# Side-chain preferences at the surface of a KTSC domain

A loop leucine, flanked by aromatic residues, was the landmark of the binding site on the target, a KTSC domain-containing protein from Terriglobia. The starting design was a helical minibinder of 92 residues. All structures and binding outcomes described here were computed rather than measured.

Target sequence: MNWVAVDSSVFASVAYRCDQRQLFLRFHSGKVYRYFGFPSEHYDELLAAESKGGYFAESIRGKFLYEEVREA

Starting binder: GEEDEEVEEEAARGNFKNKPRLKRIFHRQAKFLKKEVKREAKGMSKKEKRKLVRKYMRQLRRPWRRVAADFDDDIIREFEKQFKELEKELLQ

In silico complex, binder last:
């Protein structure tokens, strides 16, 4: 899985599994959430957004199924 | 900072118990999926398109089942019917 470090007050890093259409968001707390059915075009928009937290609030929050991912 | 806290709390809490929100999520994901299948199935045989649609439907259906433990049985039955109808539409 290819995590991309981002300059964001909300996220430490993000990842995308294009073959599974899953977005992964790692928060600065260390918690990771995955979002299902996430279109690749929306991932490109997230990466290009000046405020990734703003993009999440406007375009992701409440619009996709998700669950917490436990990595340990 | 307050934006960070709201985002993390929303991400941690289930939003799947609100039926109107679930319906909006389903319709949005169905719309995205229809666009993606139309684009990716260009030039595919009917057999190849069927395989693509089944893959995408599994990817959509599987998370719903995993997080559906807290859904009412009526809600679960409603969305399973809609998944079947969406798959039929995608195969046309």

## The binder's first two helices

With asparagine in place of Arg28, the binder's affinity was estimated to be far higher than at the start. The arginine, on helix 2, had lain against target Lys63. Asparagine kept that packing without the positive charge, probably relieving repulsion. Binder Gln29 also gained a hydrogen bond to the target's Leu65 backbone, and binder Gln59 one to target Arg21. This candidate became the running best.

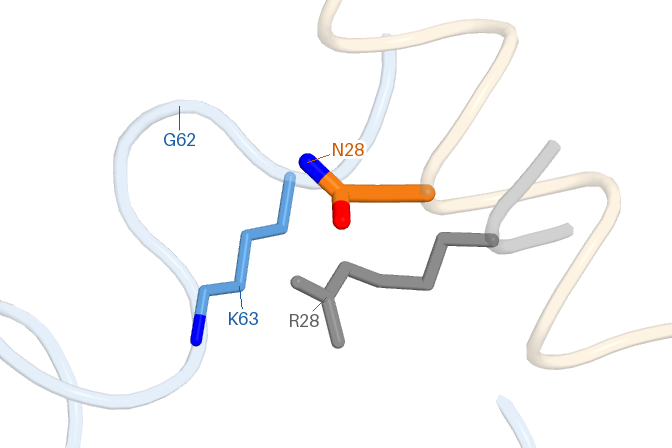
Asparagine (orange) in place of Arg28 (gray), with target Gly62 and Lys63 (blue). In every panel, a dashed line is a polar contact in that particular model; some don't hold up in repeat predictions, and the text doesn't count them.

Glutamine in place of Val7, on helix 1, was predicted to be inconsequential for binding. Packing against target Val10 and Phe56 disappeared, suggesting that it had contributed little. The mutation was not kept.

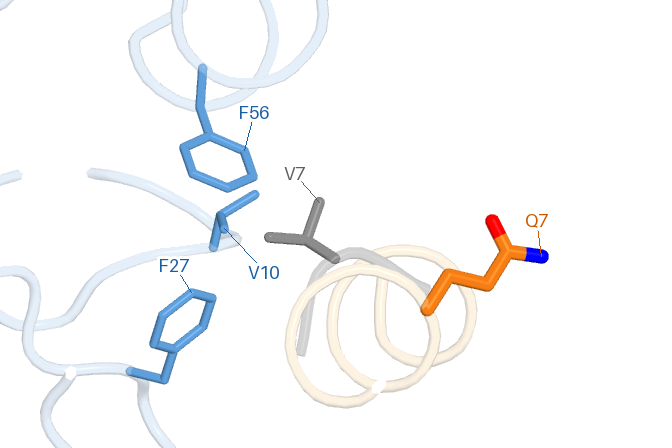
Glutamine in place of Val7, with target Val10, Phe27 and Phe56.

Valine in place of Asp4 was computed to match the running best and was also set aside. Aspartate had only grazed the target, whereas valine rested on target Val10 and Phe27, but this added hydrophobic contact brought no evident gain.

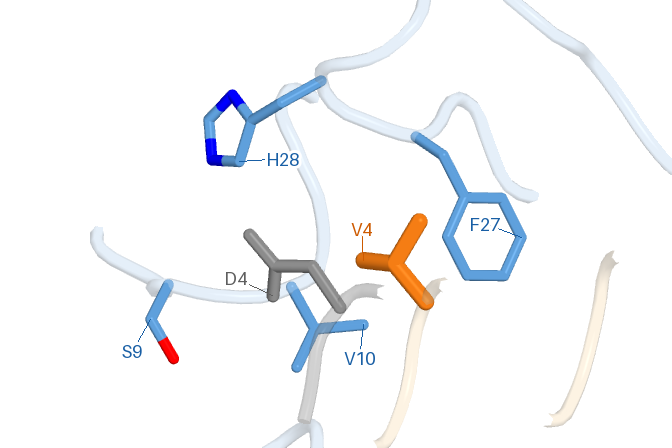
Valine in place of Asp4, with target Ser9, Val10, Phe27 and His28.

## Polar contacts of helices 3 and 1

Histidine in place of Gln59, on helix 3, made the modelled binder far less sticky. Glutamine had hydrogen-bonded to the target's Asp19 backbone and Arg21, while histidine retained only the packing against target Gln20. Its rigid ring probably could not reproduce the amide's geometry.

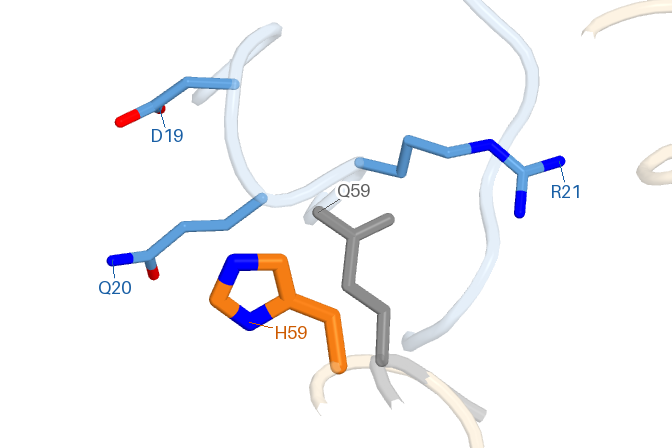
Histidine in place of Gln59, with target Asp19, Gln20 and Arg21.

With glutamine in place of Glu8 and glycine in place of Arg66, estimated affinity fell far below that of the running best. Glu8 had touched target Phe27 and hydrogen-bonded to target Ser29, and Arg66 had formed a salt bridge with target Glu67. Glycine can also destabilize a helix, but the candidate could not be placed reliably, and neither mutation could be singled out.

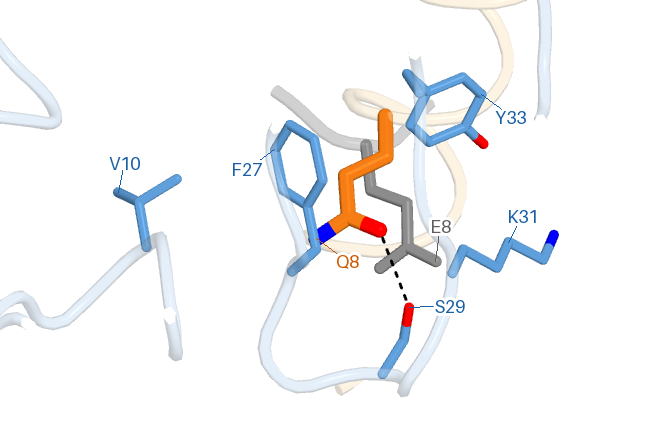
Glutamine in place of Glu8, with target Phe27, Ser29 and Tyr33.

Glutamate in place of Gln59 was predicted to be very harmful. Both of the glutamine's hydrogen bonds vanished, despite the positive charge of target Arg21 nearby. Glutamate has a similar shape but cannot donate a hydrogen bond, which may explain the loss.

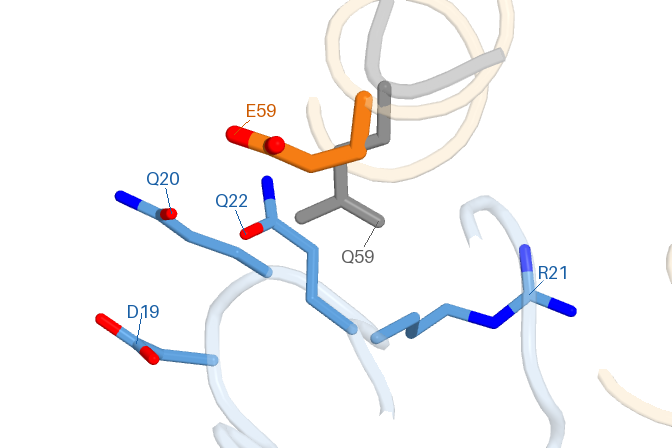
Glutamate in place of Gln59, with target Asp19, Gln20, Arg21 and Gln22.

Tyrosine in place of Gln59 was computed to be worse than the running best. Like histidine, it lay against target Gln20 without either hydrogen bond, although the contacts did not explain its milder penalty. Every replacement here also cost binder Gln29 its bond to the target's Leu65 backbone.

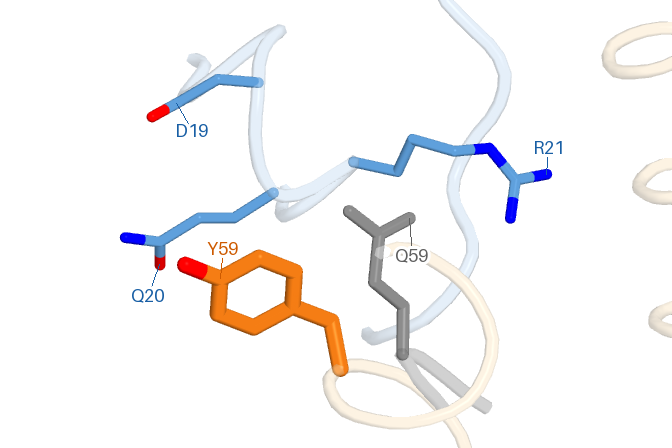
Tyrosine in place of Gln59, with target Asp19, Gln20 and Arg21.

## The hydrophobic centre and its charged rim

Glutamate in place of Val7, with alanine in place of both Phe32 and Pro63, left the modelled binder about as sticky as before. Ala32 gave up target His42 and Lys63 but still reached target Phe64, and Ala63 stayed on target Phe36. The binder shifted, and its Glu7 and Asp4 formed salt bridges with target Arg61, perhaps offsetting the lost packing. The running best was unchanged.

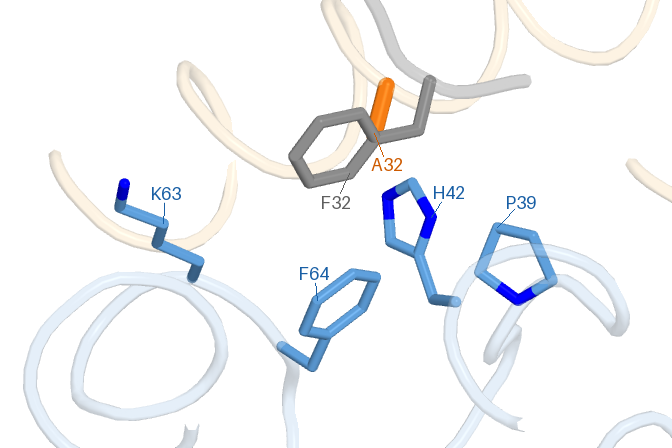
Alanine in place of Phe32, with target Pro39, His42, Lys63 and Phe64.

With methionine in place of Glu8, asparagine in place of Arg39 and leucine in place of Lys55, estimated affinity was far lower. No dependable complex emerged. Lys55 had scarcely met the target, so the likelier causes were losing Glu8's hydrogen bond to target Ser29 or Arg39's salt bridge to target Glu41.

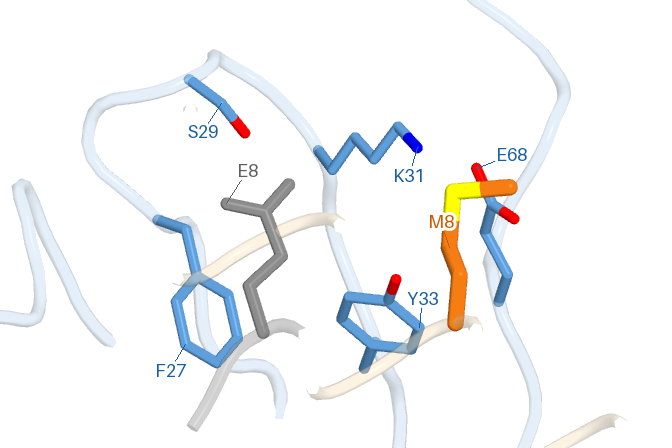
Methionine in place of Glu8, overlaid on the earlier pose, with target Phe27, Ser29 and Tyr33.

Methionine in place of Asp4, tryptophan in place of Phe32 and lysine in place of Arg66 were together predicted to be harmful. Met4 packed against target Ser9, Val10 and His28, Trp32 met target Pro39, His42 and Phe64, and Lys66 kept the bridge to target Glu67. However, binder Gln29 and Gln59 lost their respective hydrogen bonds to target Leu65 and Arg21, which may have outweighed the new packing.

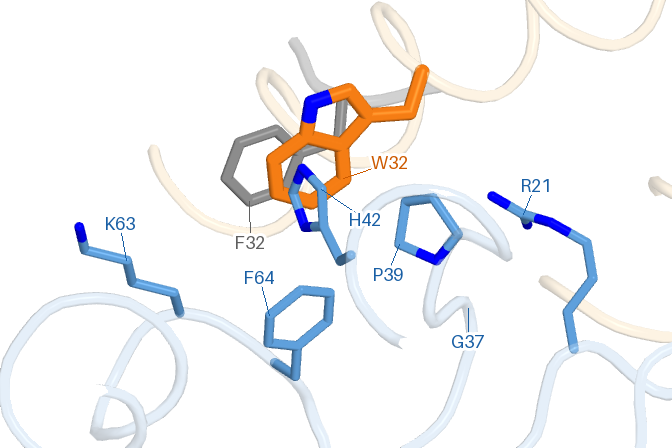
Tryptophan in place of Phe32, with target Pro39, His42, Lys63 and Phe64.

Arginine in place of both Asn28 and Glu36 was computed to be far worse than the running best. The binding mode was uncertain, but repulsion was plausible at both sites: positive charge returned beside target Lys63, and the acidic partner of target Arg21 became basic.

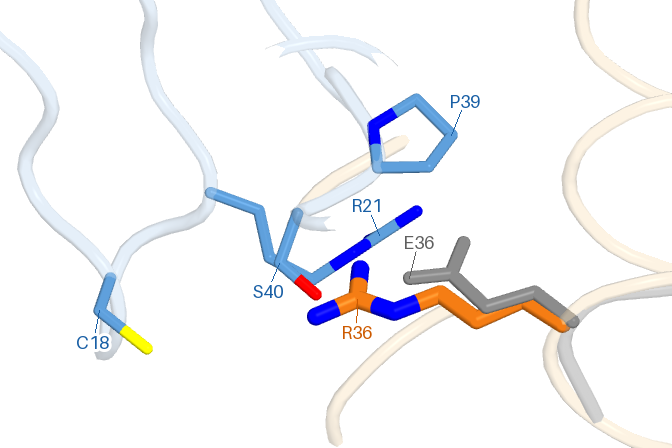
Arginine in place of Glu36, overlaid on the earlier pose, with target Arg21 and Pro39.

Glutamate in place of both Val7 and Lys84 made the modelled binder neither more nor less sticky. Neither glutamate held a lasting target contact. Binder Glu9 gained a salt bridge with target Lys31, without net benefit, and the mutations were not kept.

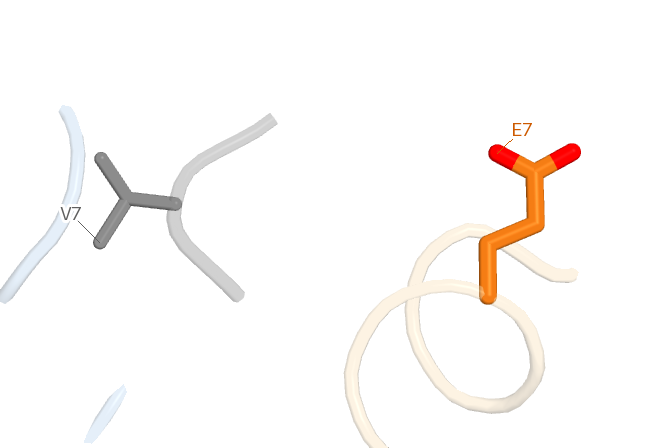
Glutamate in place of Val7, with the old binder overlaid on the new pose and no target residue near enough to draw.

With valine in place of Pro63 and leucine in place of Trp64, estimated affinity dropped steeply. The original helix 3 residues had covered target Phe36 and Leu65, respectively. Both replacements were hydrophobic, so shape may have mattered, though no trustworthy structure was available to confirm this.

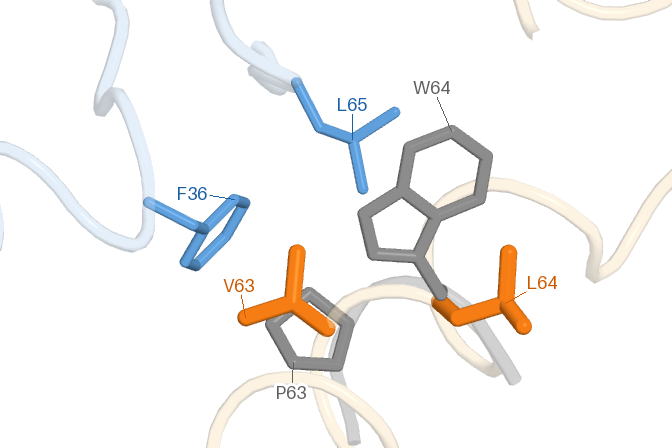
Valine in place of Pro63 and leucine in place of Trp64, overlaid on the earlier pose, with target Phe36 and Leu65.

Arginine in place of Pro20, tyrosine in place of Trp64 and lysine in place of Arg66 were together predicted to be beneficial. Arg20 made no stable target contact, and Tyr64 kept an aromatic ring on target Leu65. Lys66 paired with target Glu67 without the former closeness to target Arg34, possibly easing repulsion. Binder Glu10 also gained a salt bridge to target Arg61, and binder Asn28 a hydrogen bond to the target's Gly62 backbone. No single mutation could be credited, and all three entered the running best.

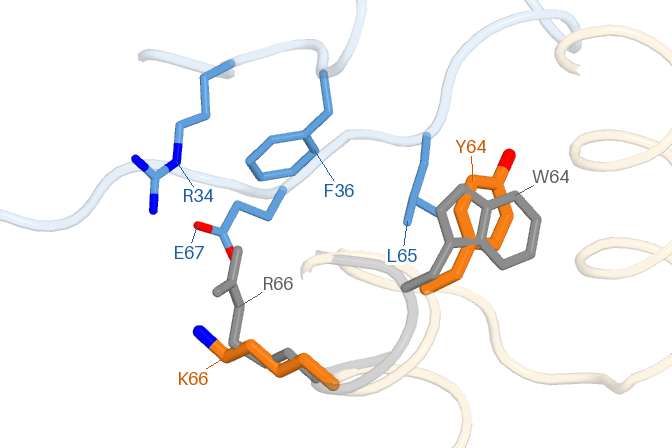
Lysine in place of Arg66 and tyrosine in place of Trp64, with target Arg34, Phe36, Leu65 and Glu67.

Against this new running best, methionine in place of Phe32 with phenylalanine in place of Pro63 was computed to be far worse. Phe32 had rested on target His42, Lys63 and Phe64, and Pro63 on target Phe36 and Leu65. A bulky ring at binder position 63 may have crowded this surface, but the complex was too uncertain to tell.

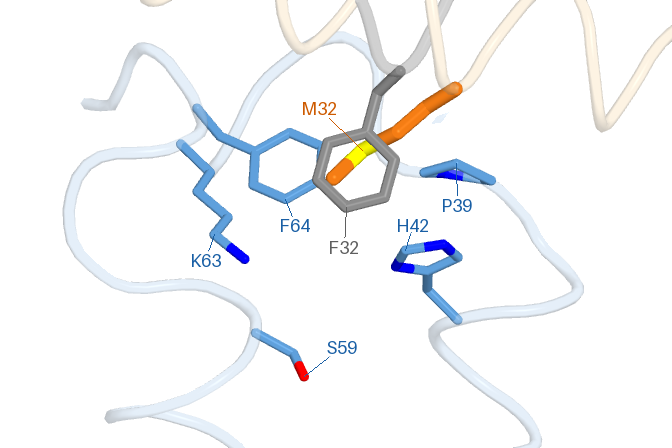
Methionine in place of Phe32, with target Pro39, His42, Lys63 and Phe64.

Leucine in place of Ile25, arginine in place of Glu36 and histidine in place of Gln59 made the modelled binder far less sticky. It found no convincing orientation. Ile25 had lain on target Gly62 and Phe64, while Glu36 and Gln59 had both engaged target Arg21. The histidine, already damaging alone, may have been sufficient cause.

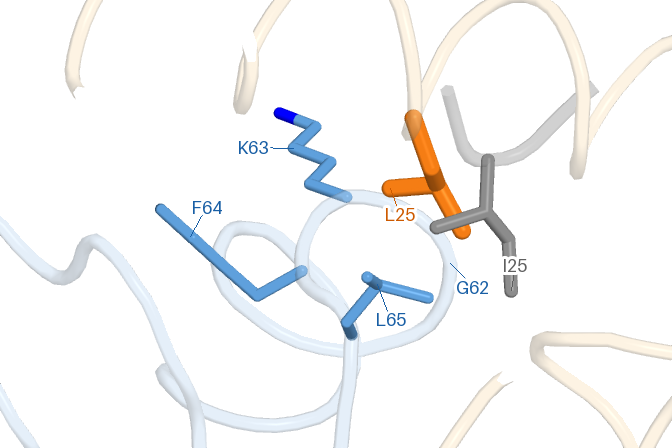
Leucine in place of Ile25, with target Gly62, Lys63, Phe64 and Leu65.

## Outer positions and the middle of helix 2

With glutamate in place of Asp74, estimated affinity stayed close to that of the running best, which was retained. This helix 4 position kept its charge and made no persistent target contact with either residue.

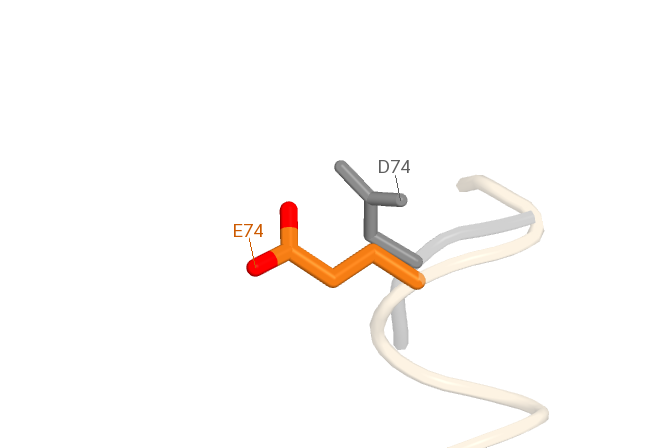
Glutamate in place of Asp74, with no target residue near enough to draw.

Glutamine in place of Val7 with valine in place of Phe32 was predicted to be highly beneficial, and both were kept. Val7 had packed against target Val10, Phe11, Phe27 and Phe56, whereas glutamine merely brushed the surface. Val32 stayed on target Phe64 and exchanged target His42 and Lys63 for Pro39. Gln7 alone had been neutral, hinting that the compact valine fitted better, but that test used an earlier background and Val32 was never tried alone.

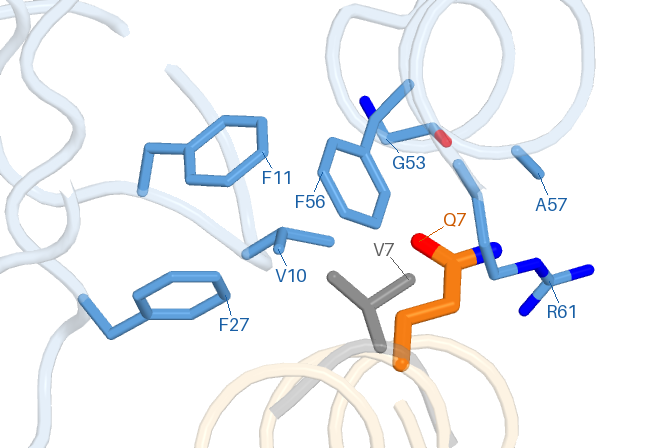
Glutamine in place of Val7, with target Val10, Phe11, Phe27, Gly53 and Phe56.

## The interface as a whole

The best design overall carried Gln7, Arg20, Asn28, Val32, Tyr64 and Lys66. Its interface was modelled with confidence, and its predicted binding was far better than that of the starting design.

Final binder: GEEDEEQEEEAARGNFKNKRRLKRIFHNQAKVLKKEVKREAKGMSKKEKRKLVRKYMRQLRRPYRKVAADFDDDIIREFEKQFKELEKELLQ

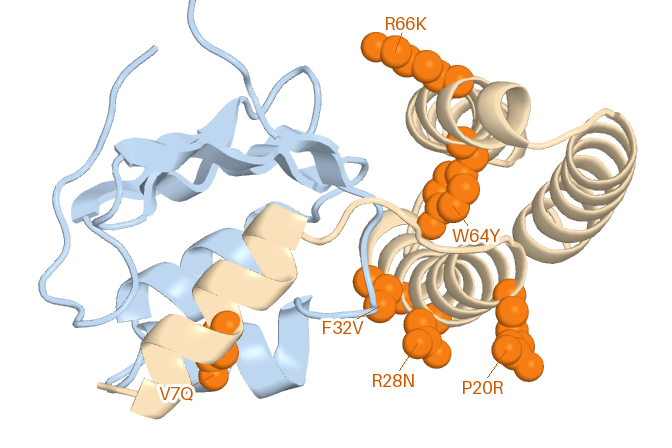
The final complex, with the target pale blue, the binder pale orange and side chains that differ from the start as orange spheres.

The predictions favored a binder that covered the target's Phe36, Phe64 and Leu65 with hydrophobic side chains: Phe16, Ile25, a compact Val32, Pro63, an aromatic residue at 64 and Val67. The clearest preferences were for neutral amides, with Asn28 beside target Lys63 and Gln59 bonding to the target's Asp19 backbone and Arg21. Binder Gln29 added further backbone hydrogen bonds. Combined mutations gave weaker support for keeping binder Glu8, Glu36, Arg39 and Lys66 opposite target Ser29, Arg21, Glu41 and Glu67, respectively.

The predictions disfavored replacing binder Gln59, placing positive charge beside target Lys63 or Arg21, and combinations that enlarged binder position 32 or 63. Hydrophobic contact from binder positions 4 and 7 appeared to offer little.